Interviewer: The target is a bacterial HigA family addiction module antitoxin, and the binder is an antibody Fv.

Target sequence: MVPRTRIPTHPGVILLREFLETVGISPAKLARHLGVPRSKVREIVSGTSAVEADMAWLLAGAFGTSPEFWIRLQNAYDLAVSRQARTDERLTGRV

Starting design: VH: EVQLVESGGGLVQPGGSLRLSCAASGFSIWASNIHWVRQAPGKGLEWVAAIIVEGSLTYYADSVKGRFTISADTSKNTAYLQMNSLRAEDTAVYYCSRFFRLPSSNVWGQGTLVTVSS VL: DIQMTQSPSSLSASVGDRVTITCRASQDISNSLAWYQQKPGKAPKLLIYSADELQSGVPSRFSGSRSGTDFTLTISSLQPEDFATYYCQQNYGNPLTFGQGTKVEIK

Predicted starting complex, target first:
């Protein structure tokens, strides 16, 4: 039996857990500070939308991280999800 | 609960060294910016040093540059301030805080006293 | 370096008074200013960030405002627990700098 690869935490979940919840700022308040739609931030923190370059820059400005911090997290997540899907296809022989 | 706890303060002679620790719980230091802020007895707050832990980017006040080194150990969830060539003017309570530009520093430790005297 | 000039250095007030503390930045810092409260023997506590945003858990009698490079902290009706020292801090650029502090004392 091939062990499943661990999928790292989605960067939006990191944003929610390590930033917003620990500082007491709602996703809605963050969206207002960034000048973006509330739905955009909601989709990110729920893990259903990627952190792309424009958002990475906005988050970097808001929190004092690098924009690369967010992009690296997103890339790690995307590669792990893709790797898991490719492993499952090999094990089952279909998709 | 989000918490920072400083330790390592004490009495030291001029020219001596101390290492302060800032232990974090309730959040991950690897995703954090950690600042040291000091307050001399009866005086105001003075920012001392900062680290953006991811990427190990460090910043120092001119008054401590070359003498102090900020660092972090993510495996221990702890930041450090190595203070060398200590002077009487470094006598202060040293606080660590977690800083994000939004919303500034909302998590602070209790402080640790450093006394530099003969 | 960005200098923050805070005034007054101290004031005396009674419970129920409206208290106003000001900070002036030596250059434009946008809205990148925070206000802290500090009681003796305690760490600073964040009150206001981004010039006018109230931190979670801070009473609504605290408010902040900005006019250009002038920033104001207002306590609309002073309470016994509000006797403390208040600091502004600019978060626009390194080195981060604080105002000199304002001690609010009971009259």
């Amino acid at each position: 039996m091939v062990p499943r690869t661990r999928i790292p935490t989605h960067p939006g979940v990191i944003l929610l857990r390590e930033f917003l919840e620990t500082v007491g700022i709602s996703p809605a308040k963050l969206a207002r500070h960034l000048g973006v739609p509330r739905s955009k931030v909601r989709e990110i923190v729920s893990g259903t939308s990627a952190v792309e370059a424009d958002m990475a820059w906005l988050l970097a400005g808001a929190f004092g991280t690098s924009p690369e911090f967010w992009i690296r997290l997103q890339n790690a997540y995307d590669l792990a999800v893709s790797r898991q899907a490719r492993t499952d296809e090999r094990l089952t022989g279909r998709v | 609960e989000v918490q920072l706890v400083e330790s390592g303060g004490g009495l030291v002679q001029p020219g001596g060294s101390l290492r302060l620790s800032c232990a974090a719980s309730g959040f991950s230091i690897w995703a954090s910016n950690i600042h040291w802020v000091r307050q001399a007895p009866g005086k105001g707050l003075e920012w001392v040093a900062a680290i953006i832990v991811e990427g190990s980017l460090t910043y120092y006040a001119d008054s401590v540059k070359g003498r102090f080194t900020i660092s972090a150990d993510t495996s221990k969830n702890t930041a450090y301030l190595q203070m060398n060539s200590l002077r009487a003017e470094d006598t202060a309570v040293y606080y660590c805080s977690r800083f994000f530009r939004l919303p500034s520093s909302n998590v602070w430790g209790q402080g640790t006293l450093v006394t530099v005297s003969s | 370096d960005i200098q923050m000039t805070q005034s007054p250095s101290s004031l005396s007030a009674s419970v129920g008074d409206r208290v106003t503390i000001t900070c002036r930045a030596s250059q434009d810092i946008s809205n990148s200013l925070a206000w802290y409260q500090q009681k003796p023997g305690k760490a600073p506590k964040l009150l206001i960030y981004s010039a006018d945003e109230l931190q979670s858990g801070v009473p609504s009698r605290f408010s902040g405002s900005r006019s250009g490079t002038d920033f104001t902290l207002t306590i609309s009706s002073l309470q016994p627990e509000d006797f403390a020292t208040y600091y502004c801090q600019q978060n626009y650029g390194n080195p981060l700098t604080f105002g000199q502090g304002t001690k609010v004392e009971i009259k």

How does this design sit on the target?

Designer: Every structure and binding effect here is computed, not measured. Numbering is sequential along each chain; binder residues are marked VH or VL, and the rest are the target's.

In CDR-H3, VH Phe100, VH Leu102 and VH Pro103 cover a largely hydrophobic patch of Phe19, Val23, Ile25, His33, Ala62 and Phe63. In CDR-H1, VH Trp30 lies against Ile14, Phe69 and Leu73. Salt bridges link VH Glu54 to Arg72, and VL Glu53 to Lys29 and Arg32.

Interviewer: Suppose someone swaps in VH F27R, in CDR-H1. Is that an upgrade?

Designer: No, a predicted downgrade. VH Phe27 only grazes Glu18 and Thr22, and the mutant cannot be placed reliably, so the contacts offer no explanation. The starting design remains our reference, the best so far.

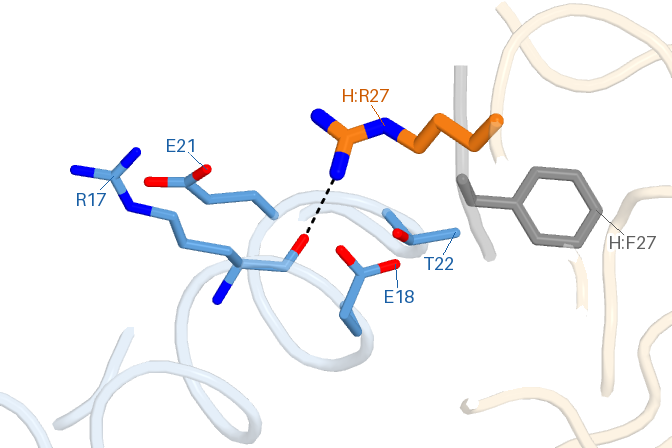
VH F27R near Glu18 and Thr22, with the old side chain gray, the new one orange and target residues blue. Throughout, dashed lines are the polar contacts of just the one model drawn; only those that persist from model to model count as bonds in the text.

Interviewer: Would VH P103F, in CDR-H3, keep, gain or lose binding?

Designer: It is expected to gain a great deal, and becomes the reference. The proline touches Val23 and Ile25; phenylalanine keeps both and reaches Leu30, His33 and Phe63. The ring probably fills this hydrophobic patch more completely, outweighing the contact VH Leu102 loses with Ile25.

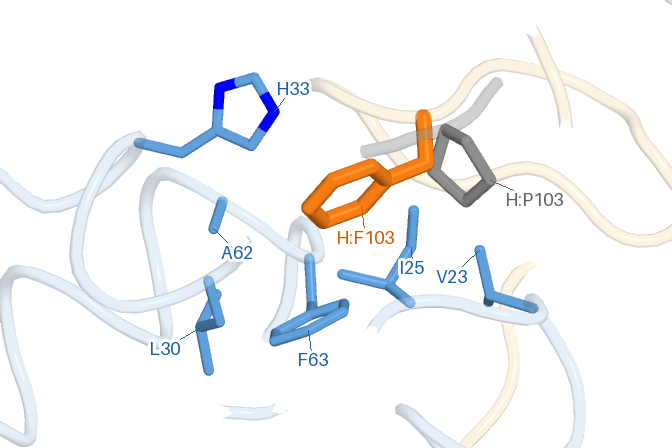
VH P103F among Val23, Ile25, Leu30, His33 and Phe63.

Interviewer: Rank VH G55Q, in CDR-H2, against that reference.

Designer: The mutant is predicted to bind more strongly and is carried forward. Glycine has no lasting contact with the target, whereas glutamine rests against Ser66. That added contact plausibly explains the gain.

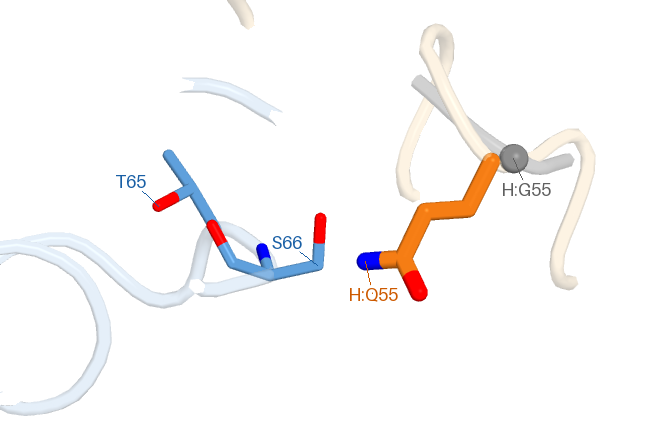
VH G55Q beside Thr65 and Ser66.

Interviewer: Does the neighbouring substitution VH E54D favour or disfavour binding?

Designer: Neither, by prediction, so the reference stands. Aspartate is shorter than glutamate but still meets Phe69 and pairs with Arg72, suggesting that either length can deliver the charge.

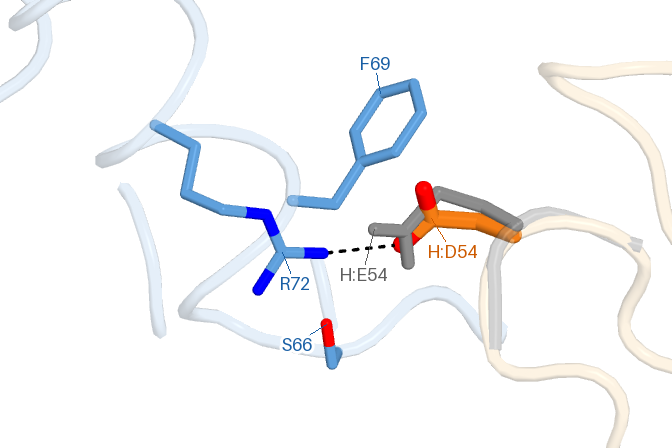
VH E54D with Ser66, Phe69 and Arg72.

Interviewer: Will VH I52L, also in CDR-H2, let the binder engage more strongly?

Designer: No, about as strongly in the model, and isoleucine stays. Both isomers just brush Gly64. New hydrogen bonds run from VH Glu54 to the Ser66 backbone and from VH Gln55 to the Gly64 backbone, without evident benefit.

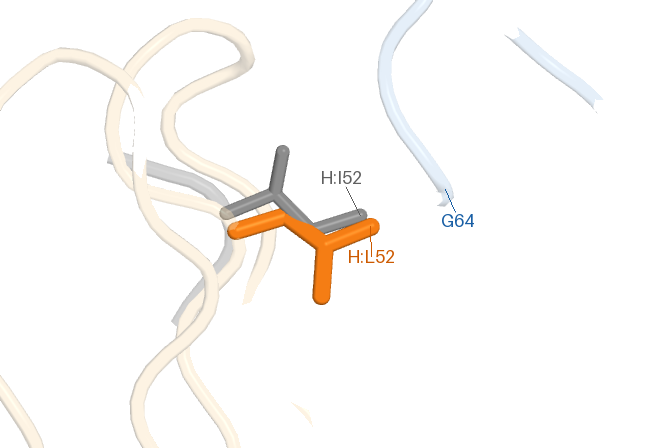
VH I52L next to Gly64.

Interviewer: What does VH F103L do to affinity?

Designer: Predicted affinity decreases, so phenylalanine stays. Leucine retains Val23 and Ile25 but gives up Leu30, His33 and Phe63. Although VH Asn106 gains contact with Val23, the smaller side chain apparently leaves too much of the patch uncovered.

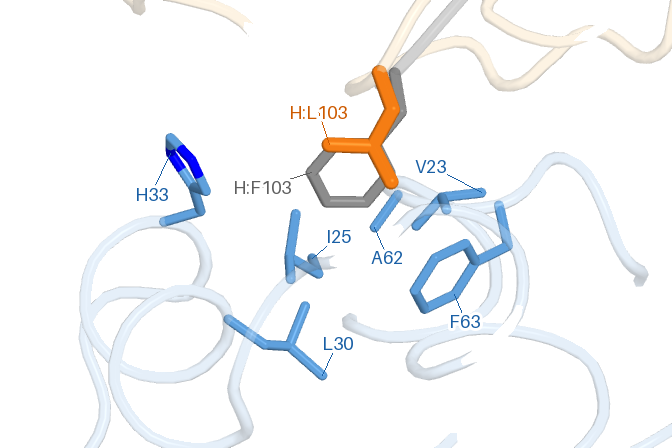
VH F103L with Val23, Ile25, Leu30, His33 and Phe63.

Interviewer: Would VH N33S, in CDR-H1, be an upgrade?

Designer: No, it is a computed downgrade and is dropped. The asparagine hydrogen-bonds to the Gly64 backbone, while serine, probably too short, makes no stable contact. A hydrogen bond from VH Ser28 to Glu18 also goes.

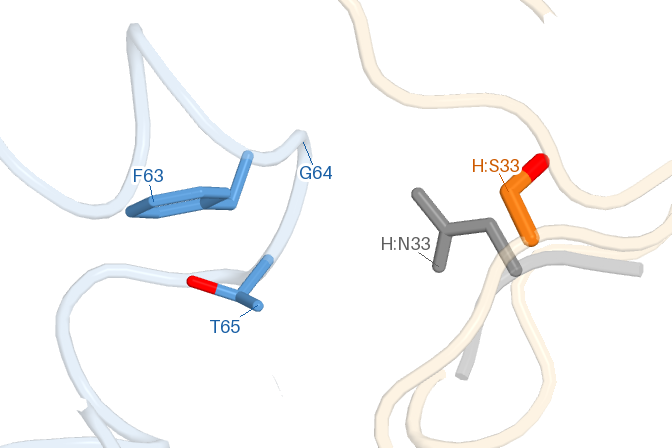
VH N33S near Phe63, Gly64 and Thr65.

Interviewer: Is VH N106D, in CDR-H3, expected to keep, gain or lose binding?

Designer: It is expected to lose binding, leaving the reference unchanged. Asparagine hydrogen-bonds to the Thr22 backbone; aspartate, which lacks the amide donor, hardly meets Thr22 or Val23. VH Arg98 shifts from the Glu18 backbone to Thr22, and VH Phe103 loses Leu30. A negative charge may be poorly suited here.

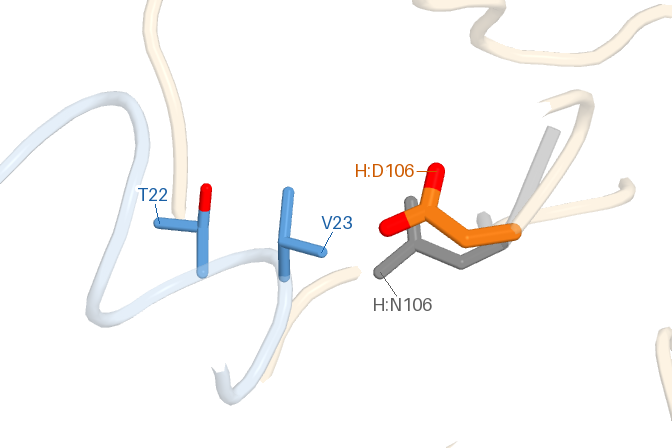
VH N106D beside Thr22 and Val23.

Interviewer: Which binds more strongly, VH N106A or the reference?

Designer: The mutant appears stronger in the predictions and becomes the reference. Alanine trades the Thr22 backbone bond for packing against Val23. Thr22 also loses its hydrogen bond with VH Arg98 but gains contact with VH Phe27 and VH Phe100, while VH Glu54 bonds to the Ser66 backbone. Since alanine and aspartate both forfeit the asparagine's bond, the difference may be that a small nonpolar group lets the surfaces settle together.

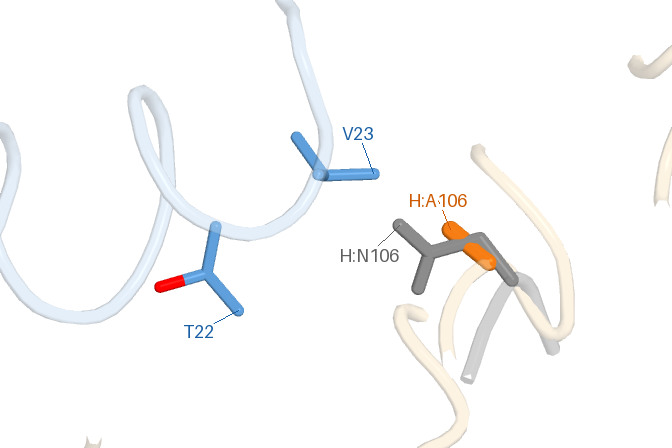
VH N106A beside Thr22 and Val23.

Interviewer: Does VH F100V, in the same loop, favour or disfavour binding?

Designer: It disfavours modelled binding and is set aside. Phenylalanine spans Phe19, Thr22, Val23 and Phe63; valine reaches only Val23 and Phe63. VH Arg98 regains its bond to Thr22, but other contacts slip, including VH Arg101 against Ala62. Valine seems too small for this site.

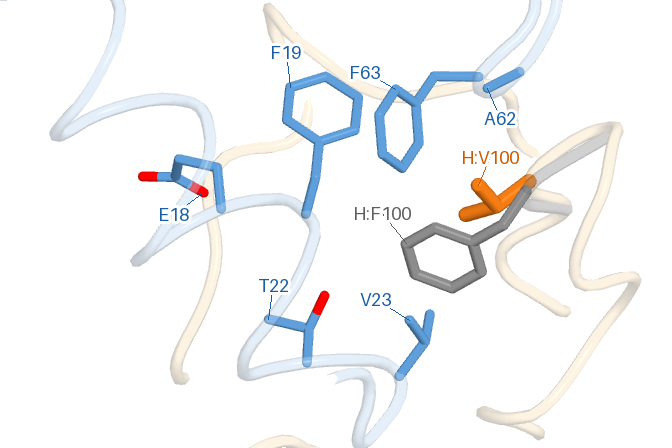
VH F100V among Phe19, Thr22, Val23 and Phe63.

Interviewer: With VH Ala106 now in place, will VH F103L engage the target more strongly?

Designer: No, less strongly by prediction, so the ring stays. Leucine again holds Val23 and Ile25 while missing Leu30, His33 and Phe63. The same loss in both backgrounds supports the idea that the ring's reach matters.

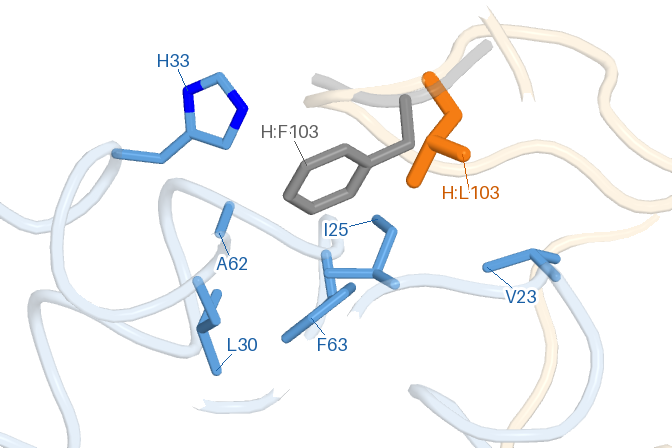
VH F103L in the VH Ala106 background, with Val23, Ile25, Leu30, His33 and Phe63.

Interviewer: How does VH R98T, at the base of CDR-H3, affect affinity?

Designer: Computed affinity decreases, and arginine is retained. Its long side chain hydrogen-bonds to the Glu18 backbone, whereas threonine merely skims Thr22. VH Glu54 and VH Gln55 also lose hold of Ser66, so the cost may extend beyond the local bond.

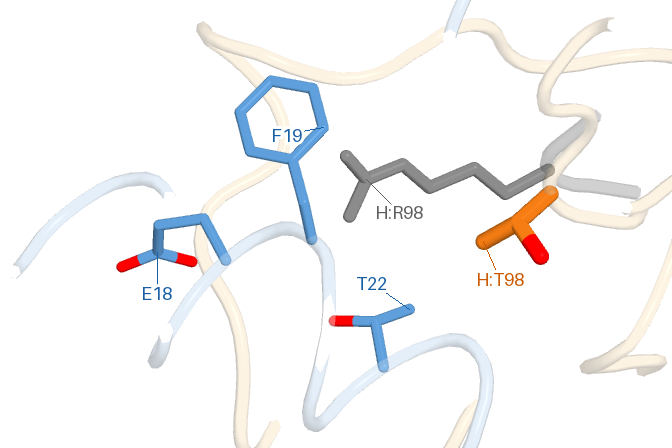
VH R98T near Glu18, Phe19 and Thr22.

Interviewer: Suppose VH F100N goes in. Is that an upgrade?

Designer: No, a predicted downgrade, and the reference holds. Asparagine keeps Phe63 but loses Phe19, Thr22 and Val23. New hydrogen bonds, from VH Arg98 to Thr22 and between the backbones of VH Arg101 and Ala62, do not compensate. Together with valine, this suggests a need for hydrophobic bulk.

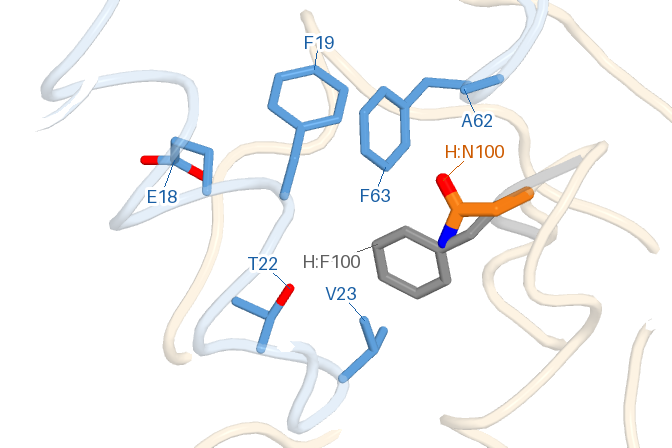
VH F100N among Phe19, Thr22, Val23 and Phe63.

Interviewer: Should VH L102E, in CDR-H3, keep, gain or lose binding?

Designer: It is expected to keep it, and is not adopted. Glutamate preserves leucine's packing against His33 and Ala62 and the main-chain bond to Ala62, adding a hydrogen bond to His33. Losses elsewhere, including VH Phe103 against Leu30 and VL Tyr49 against Ile25, may offset that addition.

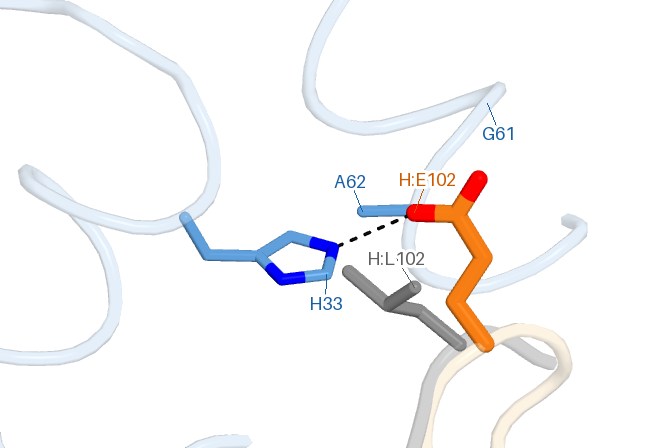
VH L102E with His33, Gly61 and Ala62.

Interviewer: Rank VH E54L against the reference.

Designer: The reference is predicted to bind far more strongly, and stays. Leucine still touches Phe69, but loses the Arg72 salt bridge and the hydrogen bonds to the side chain and backbone of Ser66. Given that aspartate is tolerated, the carboxylate looks like the important feature.

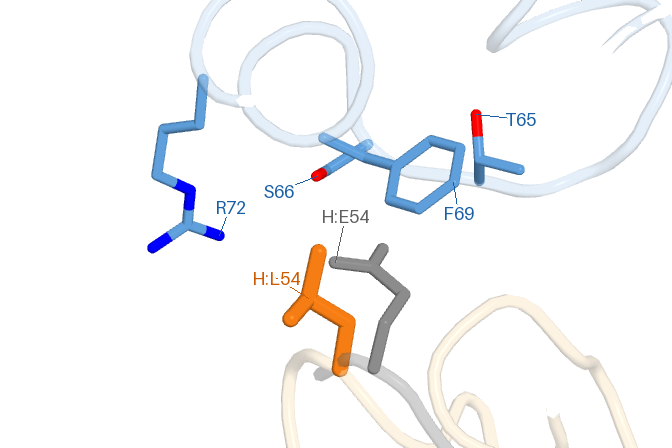
VH E54L with Ser66, Phe69 and Arg72.

Interviewer: Does VH E54I favour or disfavour binding?

Designer: It heavily disfavours predicted binding, so glutamate remains. The mutant's placement is too uncertain to describe contacts. Isoleucine cannot supply glutamate's charge or side-chain hydrogen bonds, which is a plausible cause.

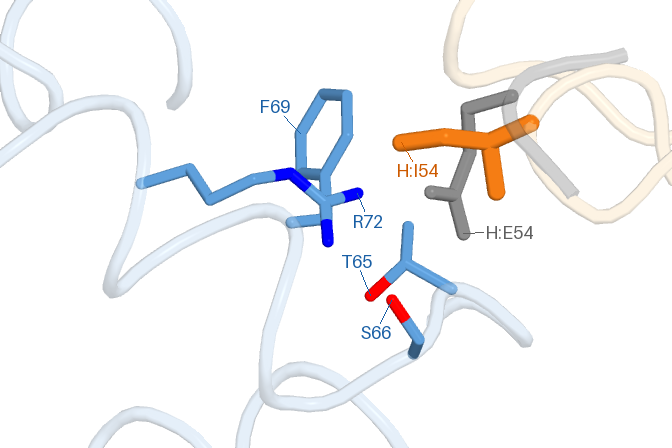
VH E54I laid onto the earlier design's pose, with Ser66, Phe69 and Arg72.

Interviewer: Will VL E53D, in CDR-L2, let the binder engage more strongly?

Designer: No, about as strongly in the model, and the reference is unchanged. Either acid pairs with Arg32 and leans against His33, so the shorter chain seems sufficient.

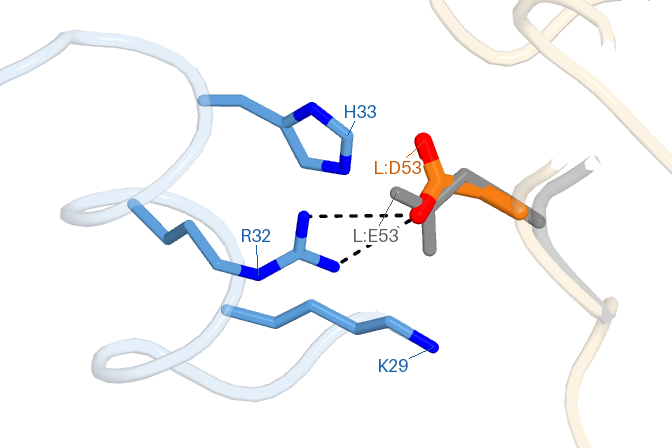
VL E53D near Lys29, Arg32 and His33.

Interviewer: Which design comes out best overall?

Designer: The one combining VH P103F, VH G55Q and VH N106A. It is predicted to bind far better than the start, with a confidently modelled interface.

Final design: VH: EVQLVESGGGLVQPGGSLRLSCAASGFSIWASNIHWVRQAPGKGLEWVAAIIVEQSLTYYADSVKGRFTISADTSKNTAYLQMNSLRAEDTAVYYCSRFFRLFSSAVWGQGTLVTVSS VL: DIQMTQSPSSLSASVGDRVTITCRASQDISNSLAWYQQKPGKAPKLLIYSADELQSGVPSRFSGSRSGTDFTLTISSLQPEDFATYYCQQNYGNPLTFGQGTKVEIK

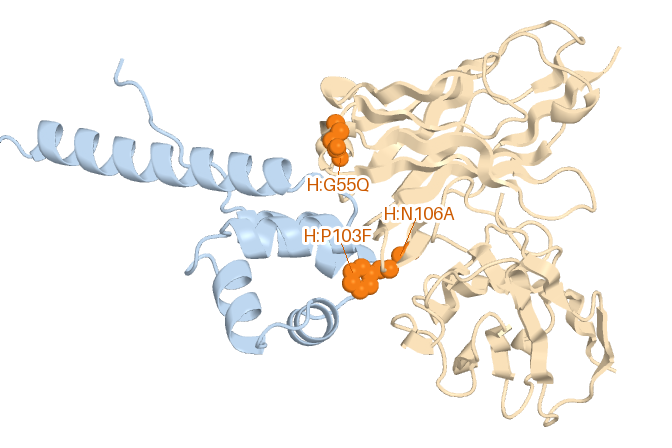
The whole final complex, with the target pale blue, the binder pale orange and side chains that differ from the start as orange spheres.

Interviewer: What does this target want from a binder?

Designer: The predictions favour large aromatic side chains at VH 100 and VH 103, covering the patch around Val23 and Phe63, and an acid at VH 54 facing Arg72. Around those, they favour a small nonpolar alanine at VH 106, glutamine at VH 55 against Ser66, arginine at VH 98 reaching the Glu18 backbone, and keeping VH Asn33 and VH Phe27. VH Trp30 also packs against the target, though no substitution tests its contribution.

There appears to be room for leucine at VH 52, glutamate at VH 102 and aspartate at VL 53. The predictions argue against shrinking the CDR-H3 rings, shortening the hydrogen-bonding side chains at VH 33 and VH 98, placing aspartate at VH 106 and, above all, replacing the acid at VH 54 with a hydrophobic residue.